Covering a site that mixes hydrophobic side chains with exposed backbone and charged groups poses a chemical problem: the binder must exclude water from the former without leaving the latter short of polar partners. Such a site, formed from loops, strands and helices of a DUF2501 domain-containing protein from Lysobacter, was the target of an 84-residue minibinder. None of the binders was made or assayed, so all structures and binding effects are predictions.

Target sequence: MKVHLPGLLALAVLAGSGCASSVPAAALVLPVLDSSVAGNIAGTLEYCVKNNYLSADAVSGVKDRLLEKVPGQGGFDKGEGGLLTGSDGKTFDLKGATSDVRRKACQQVLGAAGSLI

Starting binder sequence: DFEARLRRAVERARSEGASEETVRSMEGAVRFLEHPGSVDKEEIRRNAPSIALEFAEYFARELSLEEAIQSARNLQFYMMVLLN

The starting binder engaged mainly through helix 4. Its Q70, N74 and Y78 formed hydrogen bonds to target T91 and D93, and R73 lay against target K90 and F92. Binder F77 packed on target L30, P31, F92 and L94, while Y78, V81 and L82 gathered around target V101. Each design below mutated the best binder available at that point, called the baseline.

N74E/Q76R appeared highly detrimental to predicted binding, and no reliable complex was obtained. In binder helix 4, N74 had hydrogen-bonded to the backbone of target D93, whereas Q76 had no persistent partner. Glutamate lacks the amide donor of asparagine and would bring negative charge toward an aspartate. That may explain the loss, although the arginine could also have contributed.

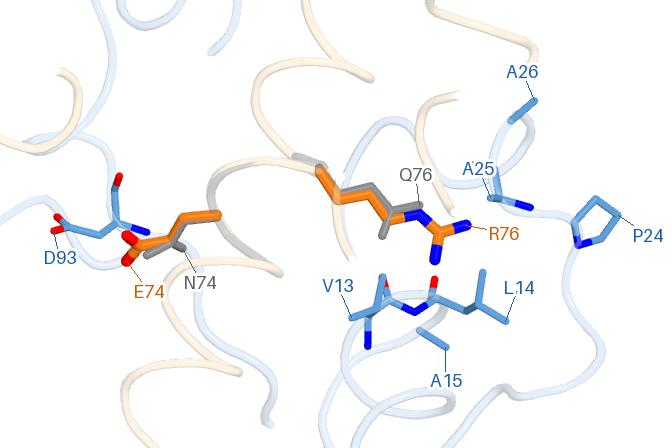
N74E/Q76R laid onto the earlier pose near target A25, A26 and D93, with old side chains in gray, new ones in orange and target residues in blue. Only one of the repeated predictions is pictured each time, with dashes for its possible hydrogen bonds; the description keeps to bonds found in a majority of the models.

The L53Y/R73K variant lost much of its predicted affinity and had no well-defined binding mode. Binder L53, in helix 3, had made no lasting target contact, but R73 had rested on target K90 and F92. Lysine keeps the charge of arginine without the flat guanidinium group that packs well against aromatic rings. Either that change or crowding by the larger tyrosine could have been responsible.

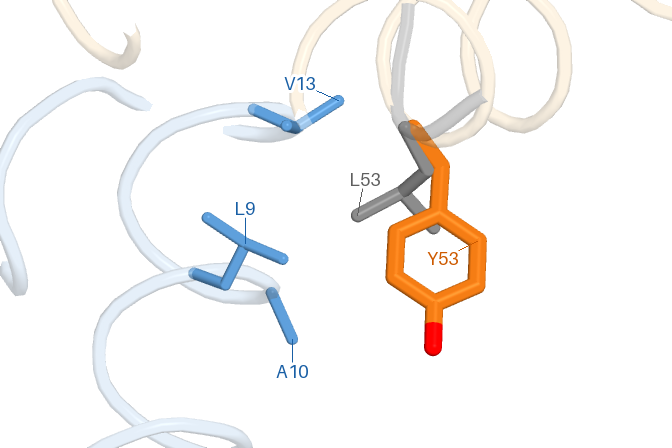
L53Y laid onto the earlier pose near target L9, A10 and V13.

L65F/N84L appeared to have essentially no effect on modelled binding. Binder position 65, in helix 4, stayed clear of the target with either side chain. At the binder's C-terminus, N84 had touched target V29, and in a shifted pose the leucine touched target Q108 instead. One peripheral contact had seemingly been traded for another, and the starting binder remained the baseline.

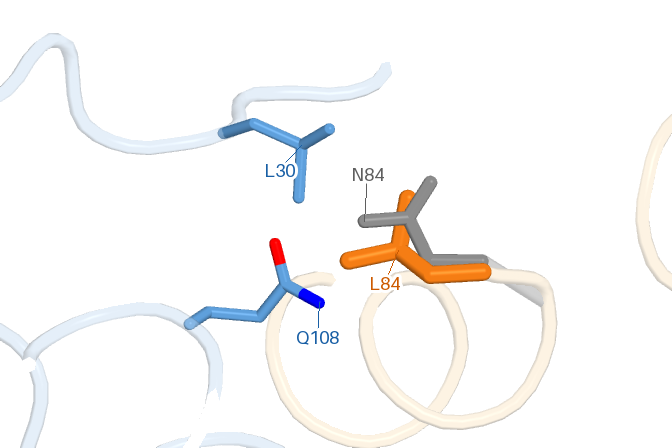
N84L near target L30 and Q108, with the old binder laid onto the new pose.

With E3M, the binder was expected to bind the target more strongly. The glutamate in helix 1 had lacked a steady partner, whereas methionine packed on target T98 as the pose adjusted. A flexible, nonpolar side chain can cover a threonine methyl group without the cost of dehydrating a carboxylate, which probably helped. E3M became the baseline, and in its pose binder M80 lay on target L30.

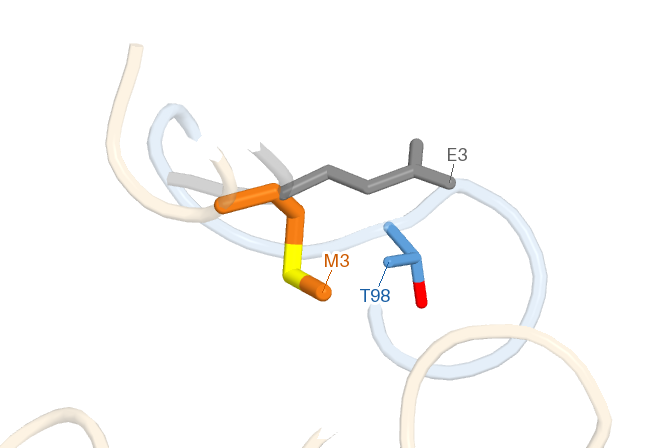
E3M beside target T98.

When L33S/M80I was introduced, predicted binding declined sharply, leaving no dependable pose. Binder L33, in helix 2, had used its backbone to hydrogen-bond to target T98. Serine retains that backbone but offers little hydrophobic bulk to hold it in place. In helix 4, the β-branched isoleucine may have fitted against target L30 less readily than the pliable methionine. The two effects could not be separated.

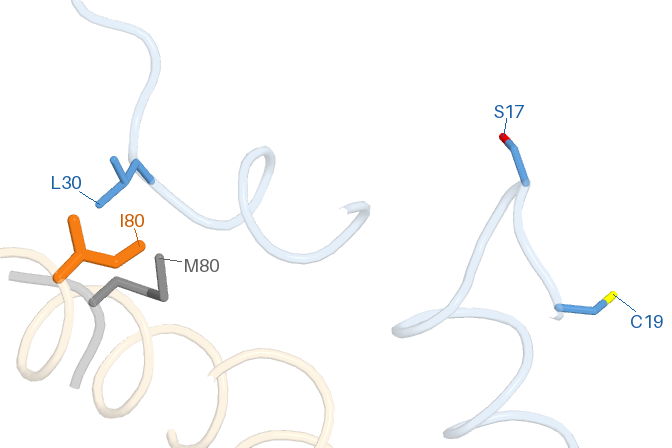
M80I near target S17, C19 and L30.

Versus the baseline, A60V/Q76M was predicted to bind about equally well. Binder position 60, in helix 3, had been out of contact, and valine there reached target L5. Q76 had grazed target A15 and L28, while methionine only grazed target S17. The pose moved, also bringing binder P36, L53 and A56 against target D100, A10 and L9, respectively. These additional contacts yielded no clear advantage, and the mutations were not kept.

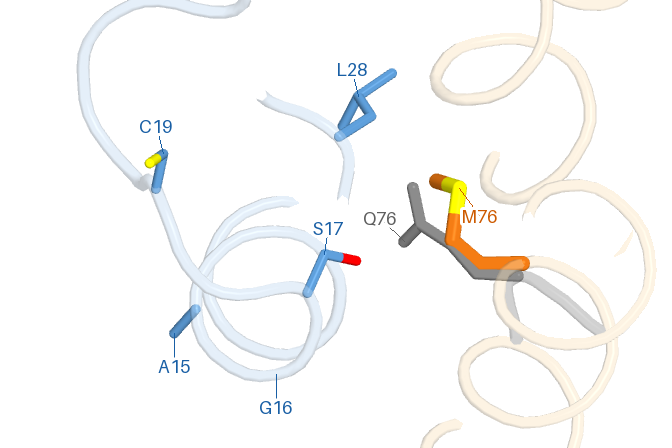
Q76M near target A15, S17 and L28.

Y78L appeared severely detrimental to computed binding, with no credible complex remaining. The binder's tyrosine had done two jobs, packing on target G96, A97 and V101 and hydrogen-bonding to the backbone of target D93 and A97. Leucine is hydrophobic but shorter, nonplanar and without a polar group, so it probably could not reproduce this combination.

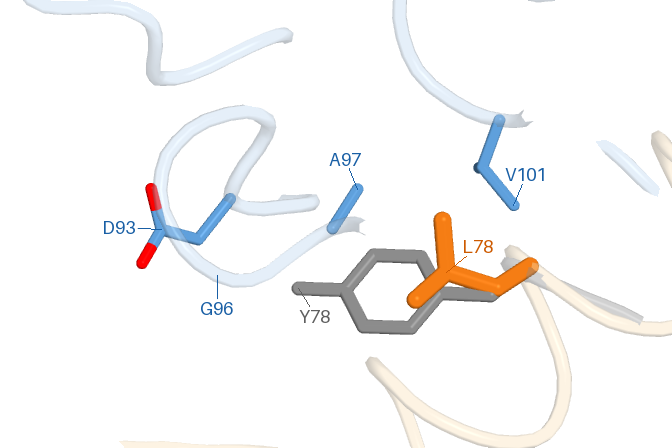
Y78L laid onto the earlier pose near target D93, G96, A97 and V101.

The M80N variant kept roughly the same predicted affinity. Asparagine preserved the packing on target L30 and added a hydrogen bond to the backbone of target A26, while a shift in pose placed binder Q76 against target V29. The new bond may have offset the loss of nonpolar surface. Position 80 thus did not strictly require methionine, but the baseline stayed as it was.

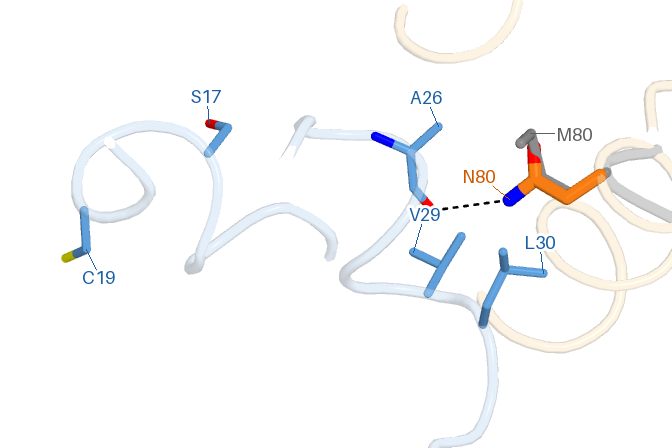
M80N near target A26, V29 and L30.

S19I/Y78V appeared to impair predicted binding greatly, and the binder could no longer be placed reliably. Its S19 lay in a loop with no regular target contact. Valine at position 78 removed both the ring that had covered target G96, A97 and V101 and the hydroxyl available to the target backbone. Given the result with leucine, this was the likelier cause, although S19I was not examined alone.

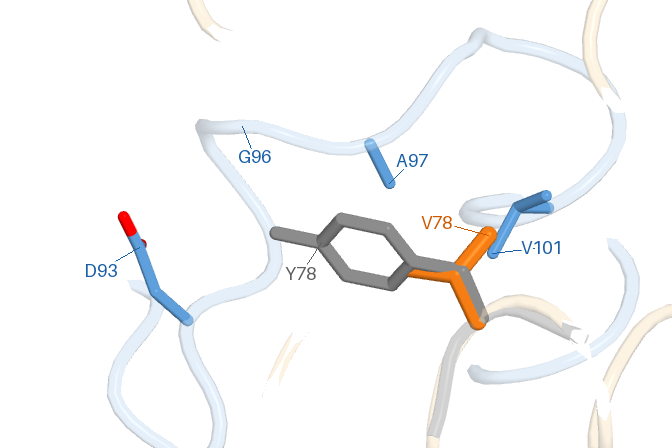
Y78V laid onto the earlier pose near target D93, G96, A97 and V101.

With Y78F, the binder was expected to bind far less strongly. Phenylalanine still packed on target G96, A97 and V101, but the hydrogen bonds to the backbone of target D93 and A97 were gone. As the pose shifted, binder N74 also lost its bond to target D93, and binder R73 and F77 lost contact with target F92 and L84, respectively. New packing of binder P36 and L82 on target D100 did not compensate. Because only the hydroxyl had been removed, this design suggested that it helped hold the whole helix in register.

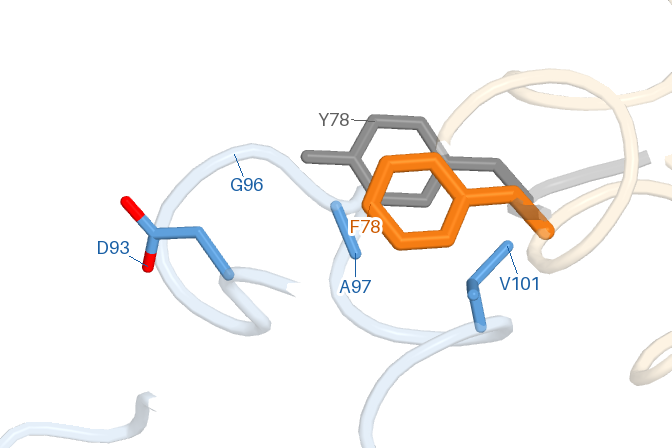
Y78F near target D93, G96, A97 and V101.

When F77Y was introduced, modelled binding fell steeply and no convincing pose remained. Binder F77 had occupied a hydrophobic pocket lined by target L30, P31, L84, F92 and L94. An added hydroxyl there would probably crowd the pocket or be buried without a partner. Neighboring positions on one helix therefore seemed to have opposite needs for the same functional group.

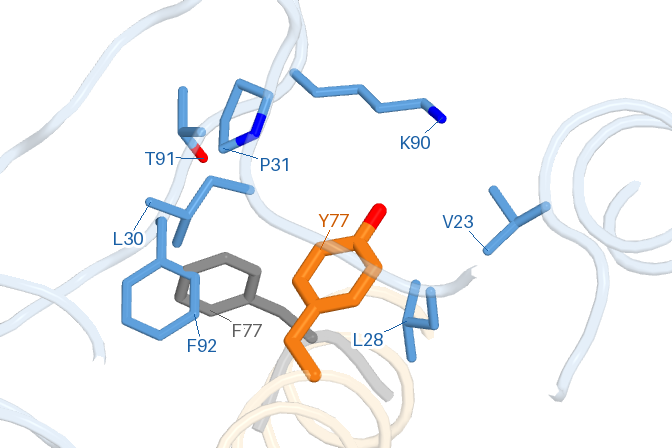
F77Y near target L30, P31 and F92.

Versus the baseline, T22I/L65E was predicted to bind better. Neither binder position 22, in helix 2, nor position 65, in helix 4, made a steady target contact before or after, so direct contacts did not explain the gain. The pose did shift, perhaps through altered packing or charge within the binder, but neither mutation could be credited alone. Both joined E3M in the new baseline.

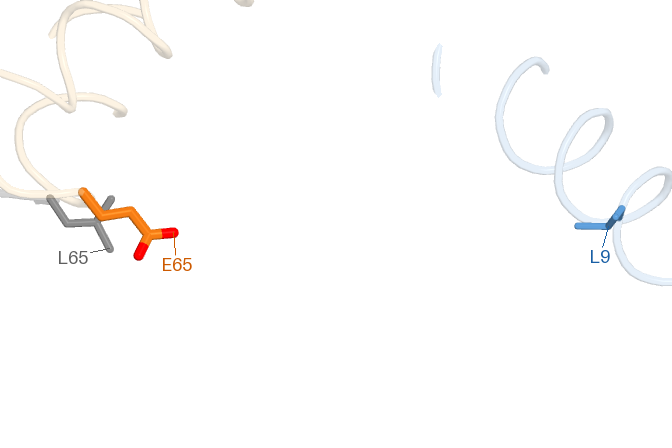
L65E near target L9.

R73Y/Y78R appeared strongly detrimental to predicted binding and gave no trustworthy complex. Binder R73 had packed on target K90 and F92, despite carrying the same charge as the nearby lysine. Tyrosine would have relieved that repulsion, but the second mutation removed the ring on target G96, A97 and V101 along with its hydrogen bond to the target D93 backbone. Arginine can donate hydrogen bonds, yet its charge and shape probably suited that surface poorly. The effect of R73Y itself remained unknown.

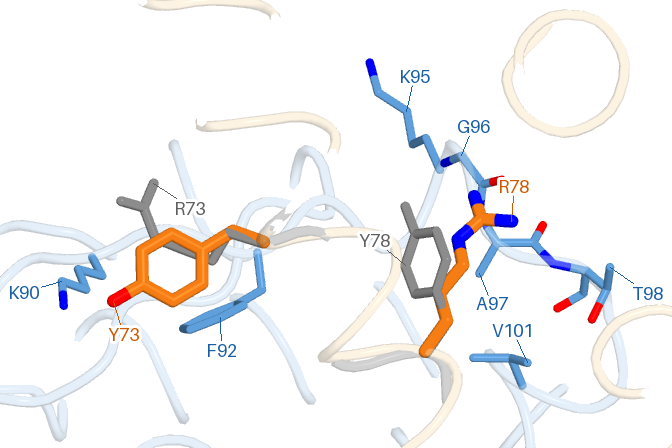
R73Y/Y78R laid onto the earlier pose near target K90, F92, G96, A97 and V101.

The P49E variant retained about the same computed affinity. The proline in binder helix 3 had packed on target L28, whereas glutamate found no stable partner. In the shifted pose, binder L82 also lost contact with target K104. Both contacts appeared dispensable, and the baseline was unchanged.

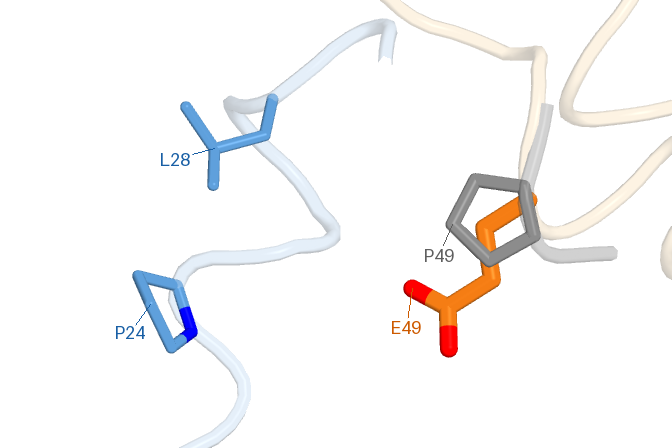
P49E near target P24 and L28.

P49Y appeared to have little effect on predicted binding. The pose moved, and tyrosine packed on target A25 in place of the proline's contact with target L28. Since proline, glutamate and tyrosine performed similarly, binder position 49 probably lay at a permissive edge of the interface. This mutation was not carried forward.

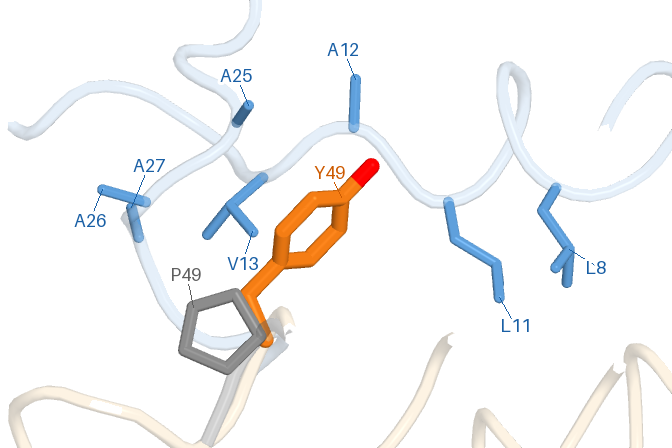
P49Y near target A25, A26 and A27, with the old binder laid onto the new pose.

With Q76Y, the binder was expected to bind more strongly. Glutamine had only brushed target A27, but tyrosine packed on target L28 and L30. The accompanying shift brought binder A52 onto target L28 and binder L53 onto target A25 and L28, while binder L82 left target K104. The broad, rigid ring probably organized a hydrophobic cluster around this target loop, a fit not seen with methionine in the earlier double mutant. Q76Y was retained.

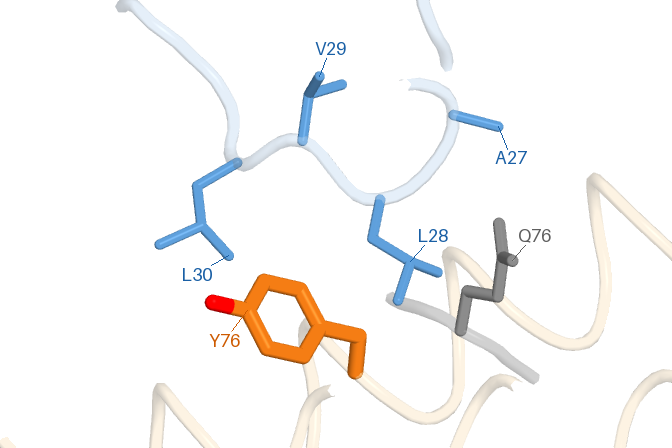
Q76Y near target A27, L28, V29 and L30.

The best design overall was E3M/T22I/L65E/Q76Y. It was predicted to bind far better than the starting binder, and its interface was modelled with confidence.

Final binder sequence: DFMARLRRAVERARSEGASEEIVRSMEGAVRFLEHPGSVDKEEIRRNAPSIALEFAEYFARELSEEEAIQSARNLYFYMMVLLN

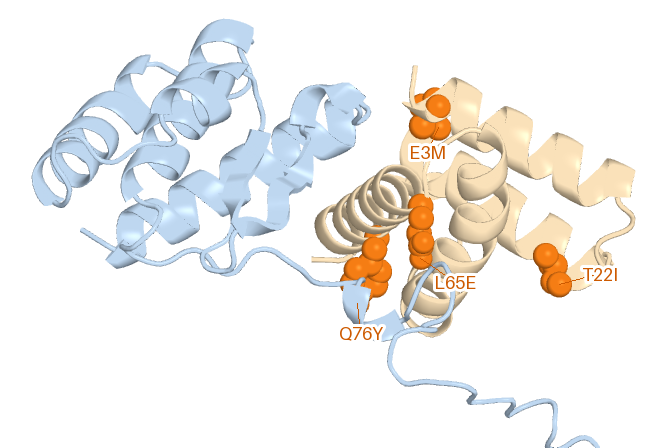
The final complex, with the target in pale blue, the binder in pale orange and side chains differing from the start as orange spheres.

For this target, the predictions favored an interface carried by binder helix 4, with a distinct role for each of its aromatic residues. Position 77 called for phenylalanine in the pocket around target L30, F92 and L94. Position 78 called for tyrosine, with its ring on target G96, A97 and V101 and its hydroxyl available to the target D93 backbone. Tyrosine at 76 extended the hydrophobic surface over target L28 and L30. Binder Q70 and N74 supplied hydrogen bonds to target T91 and D93, while R73 and V81 packed on either side of the core. These four are sensible to preserve, although none was varied alone.

Outside the core, the models favored methionine at binder position 3 against target T98, together with the paired I22 and E65, and they tolerated the substitutions at 49 and asparagine at 80. They argued most clearly against adding a hydroxyl at 77 or replacing the tyrosine at 78, even with phenylalanine. They also advised against the pairs N74E/Q76R, L53Y/R73K and L33S/M80I, in which the responsible mutation remained uncertain.